Mutations in a minibinder against a bacterial oligopeptide transport ATP-binding protein

Target: MLVEVKSLSKSYPLSDSHFWFKKHRRVIDQVSFSIMEGECLGLVGESGSGKSTLGRLLLGIESPDSGTVRLAGKPVRAAQTRRNTLSAVFQDYTSSINPNMTVWQAITEPLQAQRLLAPPQINQRVSEVMQRVGLAEKLRVRYPHELSGGQIQRLCIARAIATQPRFIVLDEAISSLDIPSQVQILELLLELKKELKITYFFITHDIQAAAYLCDRVLFFYQGQVVEQALVDELHAVRHDYARKLLASVMTF

Starting binder: DKKRDKEFDELYAEYKEIFKELLEEKKYTRFYVLVNFFLDILEELKFPEKYVKKFLKKIKKLMEEN

In silico complex, binder last:
Amino acid sequence: MLVEVKSLSKSYPLSDSHFWFKKHRRVIDQVSFSIMEGECLGLVGESGSGKSTLGRLLLGIESPDSGTVRLAGKPVRAAQTRRNTLSAVFQDYTSSINPNMTVWQAITEPLQAQRLLAPPQINQRVSEVMQRVGLAEKLRVRYPHELSGGQIQRLCIARAIATQPRFIVLDEAISSLDIPSQVQILELLLELKKELKITYFFITHDIQAAAYLCDRVLFFYQGQVVEQALVDELHAVRHDYARKLLASVMTF
Amino acid sequence: DKKRDKEFDELYAEYKEIFKELLEEKKYTRFYVLVNFFLDILEELKFPEKYVKKFLKKIKKLMEEN
Repeated sequence: MLVEVKSLSKSYPLSDSHFWFKKHRRVIDQVSFSIMEGECLGLVGESGSGKSTLGRLLLGIESPDSGTVRLAGKPVRAAQTRRNTLSAVFQDYTSSINPNMTVWQAITEPLQAQRLLAPPQINQRVSEVMQRVGLAEKLRVRYPHELSGGQIQRLCIARAIATQPRFIVLDEAISSLDIPSQVQILELLLELKKELKITYFFITHDIQAAAYLCDRVLFFYQGQVVEQALVDELHAVRHDYARKLLASVMTF
Repeated sequence: DKKRDKEFDELYAEYKEIFKELLEEKKYTRFYVLVNFFLDILEELKFPEKYVKKFLKKIKKLMEEN
């Protein structure tokens, strides 16, 4: 067990536009699950269901109202736990990647923050990571606006794996790509998981993508995990929401 | 017509080895999901229905070989 989530809840205040007291919306409601080391666990639900909030809680970026998140037996919000153990890939890469940084600079930034590698070692690490994600060495001097959507996504993945994390949150990491590019990125993520022994939490609204990448899937509805299934046993799901999602997948 | 045949053959060639590998490793769920991805690609690229039938014949043959 690498990640443990126990009775996790989170609420946010609603906007105050009325003469009554402020109200809160519970976005995460008593959620519990675990992720085994080397596993890919999918979280599948509709946009706006609270999936990204759960991702931020697992990354320790936000604190829960109640419950706990542990990574390798330690609280995820402990600074030493987060710095070298986890990273993330988000849907909106334009907010994650500084547009004034080259490819080289974007990948080196987290490595420089660690202060563990000398400059020649950093340069070699960047070359290795670029090769692993399929970014040609010549792209190292390019800026984000000079890259295709698929190249930008490979850059985000390169940046996320550069520090050799044990756990990566993938938050709608392929949703902006065309289908051929989605398949290429899913294959890349599978290769990286096997080669680097990385554990994934894959947040998506696309059950096909989750079924391709993941070992297990959590169906997330109205702030709760309503069903869990092994990918090979998706045909046996019982919850109406889970059945609805699977019925939307074309099979010919 | 020759143009679409070439486009289809090149597209299928990209995926054929992935299909074979999934069957060899007995990853049948991922195999069927990839079949659906390929069908979605054919639809997005507006291939005529005959190419859907051609693809499914190739998949059936591949499954029989494994």

Every structure and effect described here came from a computational prediction, not from a measurement.

Design 1. Thr29Ser/Phe37Ser was strongly disfavored by the calculation. In the binder's second helix, Thr29 had touched target Val231 and hydrogen-bonded to Asp232, while Phe37 had rested against target Val183, Leu186, Gln208 and Tyr212. The variant could not be placed reliably, perhaps because two serines left too little nonpolar surface.

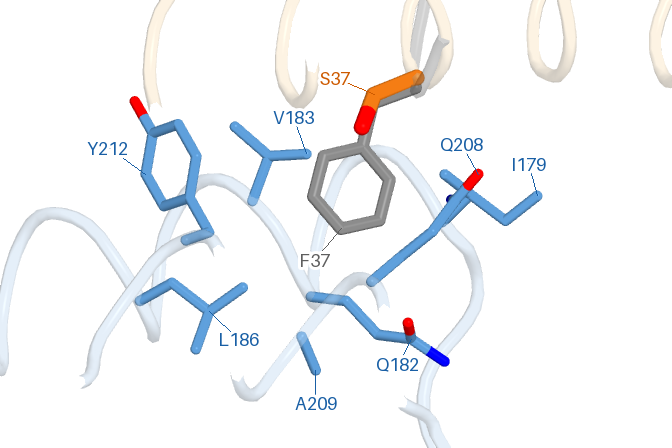
Phe37Ser overlaid on the earlier pose near target Val183 and Tyr212, with the old side chain gray, the new one orange and target residues blue. Each close-up shows one of several predicted models, with close polar atoms joined by dashes; the text follows the consensus of the predictions, so the two can differ.

Design 2. Leu22Lys/Phe37His gave a far poorer predicted binder. Lys22, in the binder's first helix, formed a salt bridge with target Glu187. His37 reached target Ile179 and kept Val183 but lost Leu186, Gln208 and Tyr212, suggesting that a small polar ring suited this largely hydrophobic patch badly.

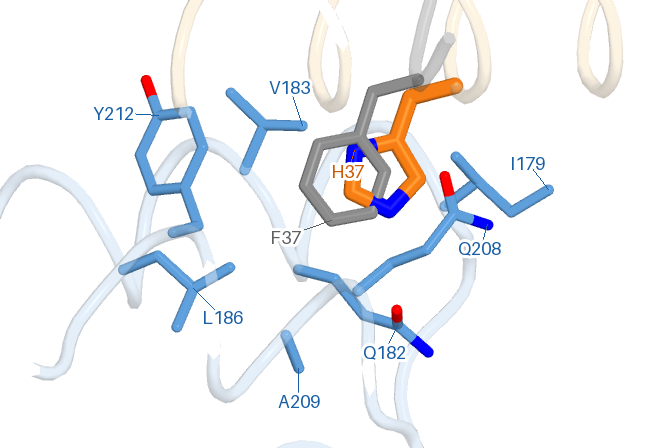
Phe37His beside target Ile179, Val183, Leu186 and Tyr212.

Design 3. Leu34Asn/Ile41Phe was predicted to diminish binding sharply. Binder Leu34 had leaned on target Tyr212, and Ile41 on target Ile179 and Pro180. No dependable pose emerged, so either polarity at 34 or bulk at 41 could have been responsible.

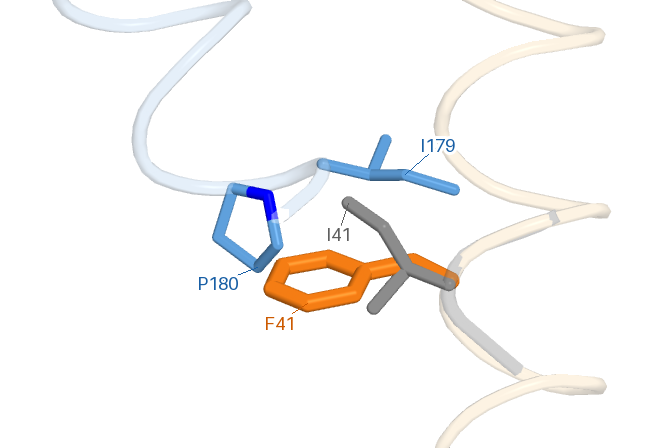
Ile41Phe overlaid on the earlier pose beside target Ile179 and Pro180.

Design 4. Thr29Ile/Arg30Ile was expected to hurt greatly, and its placement was uncertain. Binder Arg30 had lain against target Leu190 and Tyr212 and hydrogen-bonded to the latter's backbone. Isoleucine side chains could supply neither that bond nor the one from Thr29 to target Asp232.

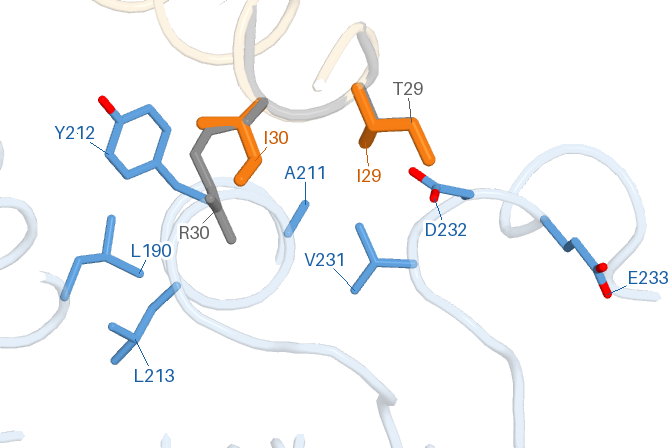
Thr29Ile/Arg30Ile overlaid on the earlier pose near target Leu190, Tyr212 and Asp232.

Design 5. The calculation strongly disfavored Leu34Lys/Leu39Val. Binder Lys34 stayed against target Tyr212, hydrogen-bonded to it and paired with Glu187, while the shorter Val39 lost target Phe252. Binder Arg30 shifted from target Leu190 toward Asp232, which lost its bond to Thr29. The new polar contacts apparently could not offset the disturbed packing.

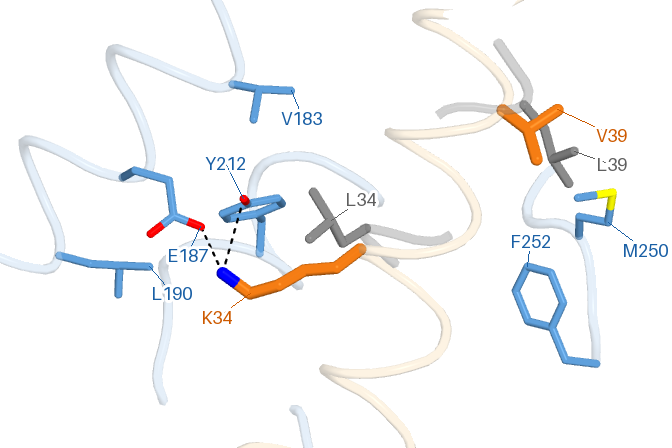
Leu34Lys/Leu39Val with target Glu187, Tyr212 and Phe252.

Design 6. Arg30Lys/Phe37Tyr left predicted binding about unchanged, so the starting binder remained the best design so far. Binder Tyr37 kept the phenylalanine's partners, added target Ile179 and hydrogen-bonded to the Ala209 backbone. Lys30 still touched target Tyr212 but lost Leu190 and the backbone bond. Both mutations may have been tolerated, or their effects may have cancelled.

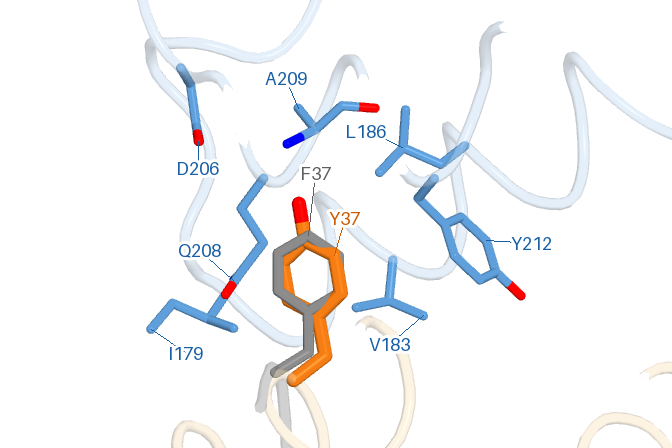
Phe37Tyr among target Ile179, Val183, Ala209 and Tyr212.

Design 7. Thr29Ile/Leu34Trp produced a much poorer predicted binder, with no trustworthy pose. Binder position 29 again lost the hydroxyl that had bonded to target Asp232, and tryptophan may have been too large for the space beside target Tyr212.

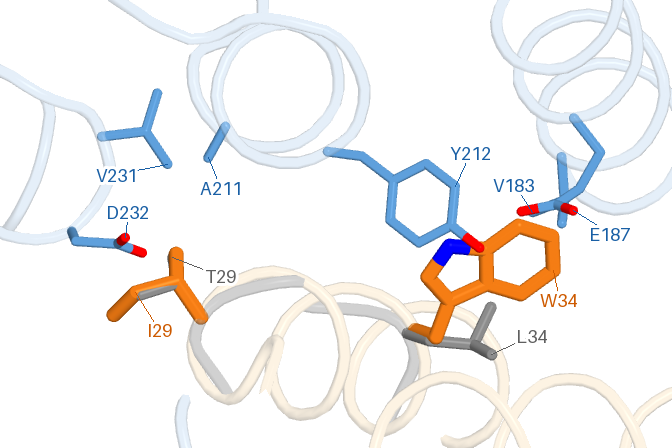
Thr29Ile/Leu34Trp overlaid on the earlier pose near target Tyr212, Val231 and Asp232.

Design 8. Leu22Tyr/Asp40Met was predicted to boost binding and became the best design so far. Binder Leu22 had only grazed target Tyr212, whereas Tyr22 lay against target Glu187 and hydrogen-bonded to it. Met40 traded the aspartate's bond to target Gln208 for nonpolar contact with Ile179, and binder Asn36 bonded to Gln208 instead. Either mutation could have supplied the gain, and both were carried forward.

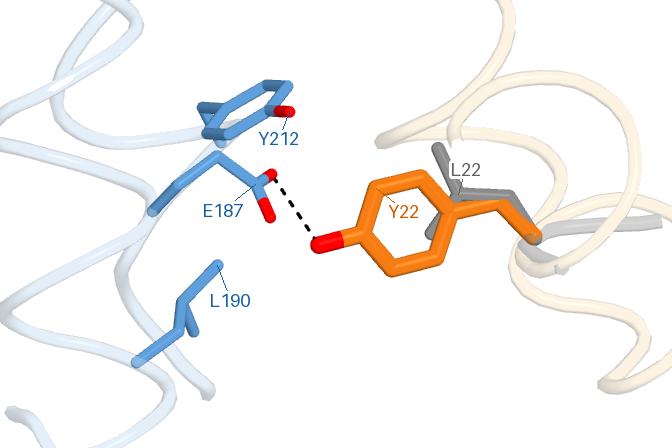
Leu22Tyr with target Glu187, Leu190 and Tyr212.

Design 9. Phe37Ile/Leu56Val was disfavored by the calculation. Binder Phe37 had by now spanned target Ile179, Val183, Leu186, Gln208 and Tyr212, but Ile37 held only Val183, so hydrophobicity without a broad ring seemed insufficient. Position 56, in the binder's third helix, had no lasting target contact before or after, although an effect on the fold remained possible.

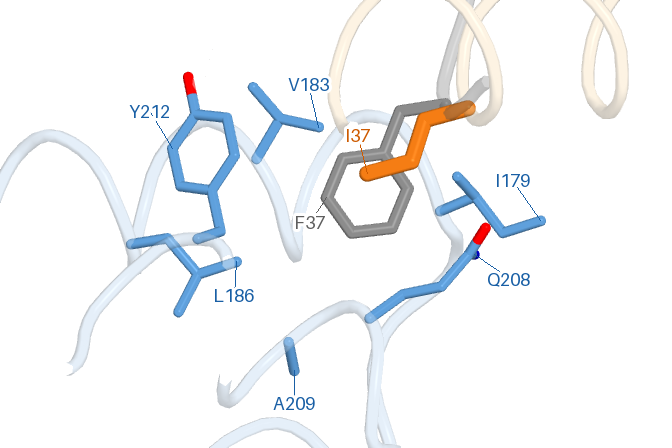
Phe37Ile beside target Val183, Leu186 and Tyr212.

Design 10. Glu44Met/Leu45Arg was expected to make little difference and was not kept. Binder Glu44 had brushed target Asp178, Ile179 and Pro180, whereas Met44 settled against Ile179. Arg45 only just reached target Pro180. The contacts did not explain why the added packing brought no gain.

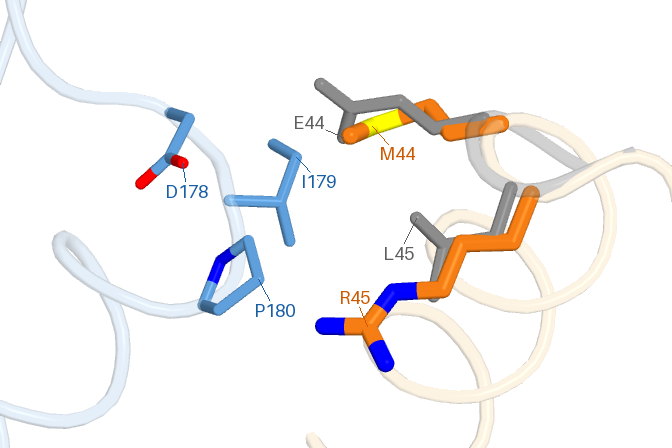
Glu44Met/Leu45Arg near target Asp178, Ile179 and Pro180.

Design 11. A large drop in binding was predicted for Arg30His/Phe37Met. Binder His30 preserved both the packing and the backbone bond with target Tyr212 but lost Leu190. Met37 retained only target Val183 and Gln208, and binder Tyr22 no longer rested against target Glu187. Thinner coverage of the hydrophobic surface was a plausible cause.

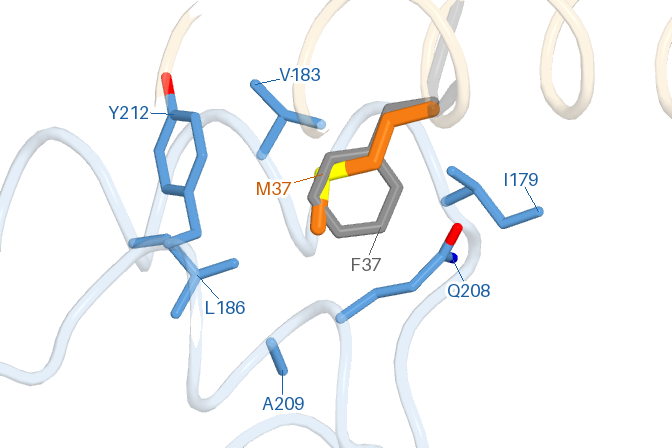
Phe37Met among target Val183, Leu186, Gln208 and Tyr212.

Design 12. Tyr22Leu/Arg30Val was expected to hurt badly, and the binder found no convincing position. The mutations removed the side chains that had hydrogen-bonded to target Glu187 and the Tyr212 backbone. Because the starting binder had been placed with Leu22, the short Val30 was the likelier reason for the lost pose.

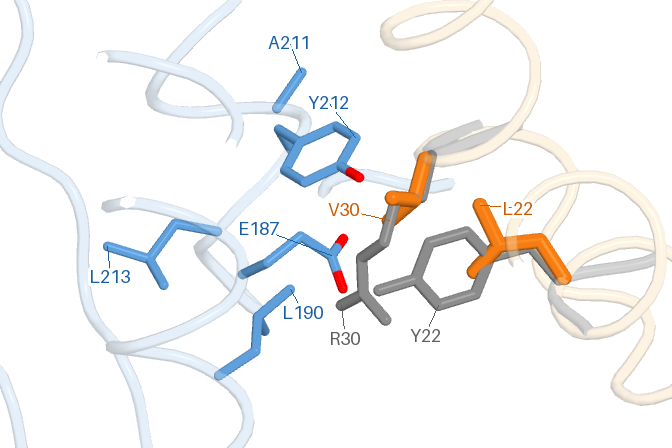
Tyr22Leu/Arg30Val overlaid on the earlier pose near target Glu187, Leu190 and Tyr212.

Design 13. Glu21Lys/Glu44Met gave a better predicted binder and became the best design so far. Binder Glu21 had made no stable target contact, but Lys21 formed a salt bridge with target Glu187, while Met44 lay against target Pro180. Each mutation removed a negative charge near an acidic target residue. Met44 had brought no gain alongside Arg45, which hinted at a role for Lys21 without isolating it.

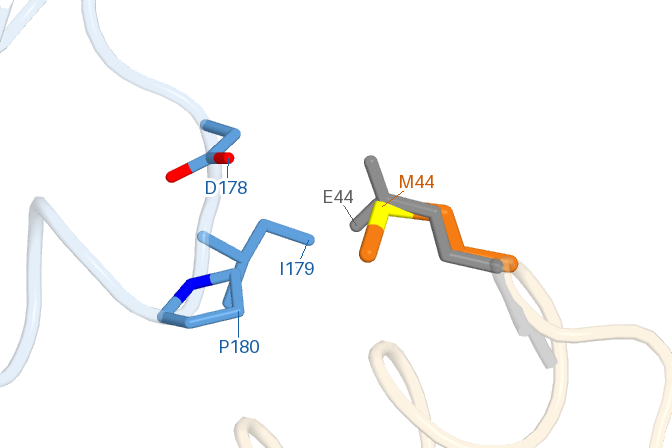
Glu44Met beside target Asp178, Ile179 and Pro180.

Design 14. Tyr15Lys/Met44Asp was predicted to diminish binding greatly. In the binder's first helix, Tyr15 had covered target Val183, which Lys15 scarcely reached. Asp44 lost target Pro180, and the salt bridge from binder Lys21 to target Glu187 also disappeared. Charged groups probably made poor substitutes beside these nonpolar target residues.

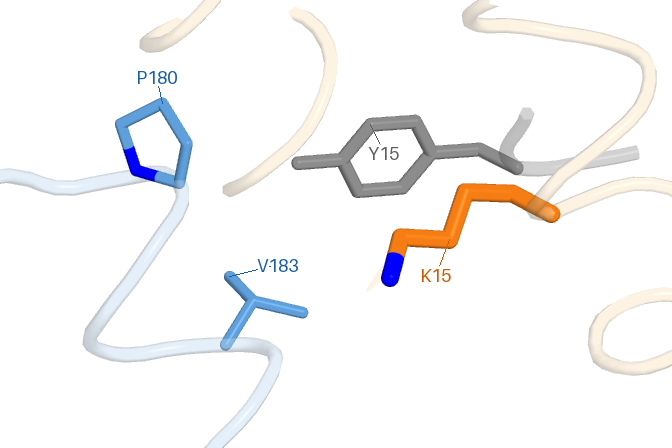
Tyr15Lys near target Pro180 and Val183.

Design 15. The calculation heavily disfavored Tyr15Lys/Arg30Thr and gave no reliable pose. The binder again lacked the ring that had covered target Val183, and threonine was probably too short to reproduce the arginine's contacts with target Leu190 and Tyr212.

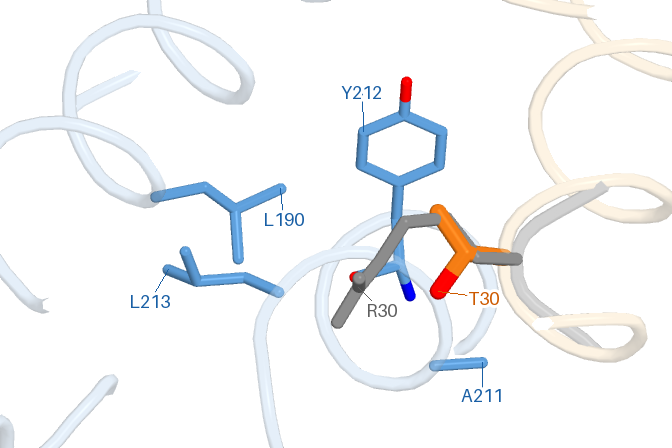
Arg30Thr overlaid on the earlier pose near target Leu190 and Tyr212.

The best overall was design 13, carrying Glu21Lys/Leu22Tyr/Asp40Met/Glu44Met. It was a far better predicted binder than the start, and its interface was modelled with confidence.

Final binder: DKKRDKEFDELYAEYKEIFKKYLEEKKYTRFYVLVNFFLMILEMLKFPEKYVKKFLKKIKKLMEEN

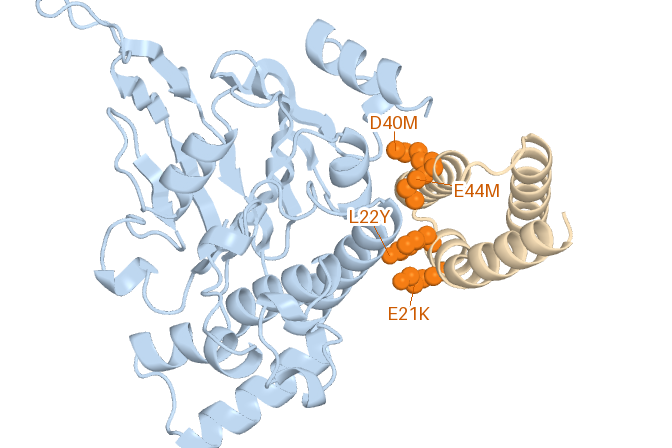
The final complex, with the target pale blue, the binder pale orange and the mutated side chains as orange spheres.

Because mutations always came in pairs, the preferences at single positions remained inferences. The predictions favored a large aromatic residue, phenylalanine or perhaps tyrosine, at binder position 37, covering the target surface formed by Ile179, Val183, Leu186, Gln208 and Tyr212. Around it they favored nonpolar packing: binder Tyr15 and Leu34 on target Val183, Leu34 also on Tyr212, and binder Met40, Ile41 and Met44 over target Ile179 and Pro180.

Among polar contacts, the predictions favored binder Lys21 and Tyr22 facing target Glu187, Thr29 bonding to target Asp232, and a long basic side chain at 30 lying along target Tyr212. They argued against small or nonaromatic residues at binder position 37, shorter ones at 30, isoleucine at 29, polar or very bulky ones at 34, and lysine at 15. New salt bridges did not rescue designs that had given up hydrophobic packing.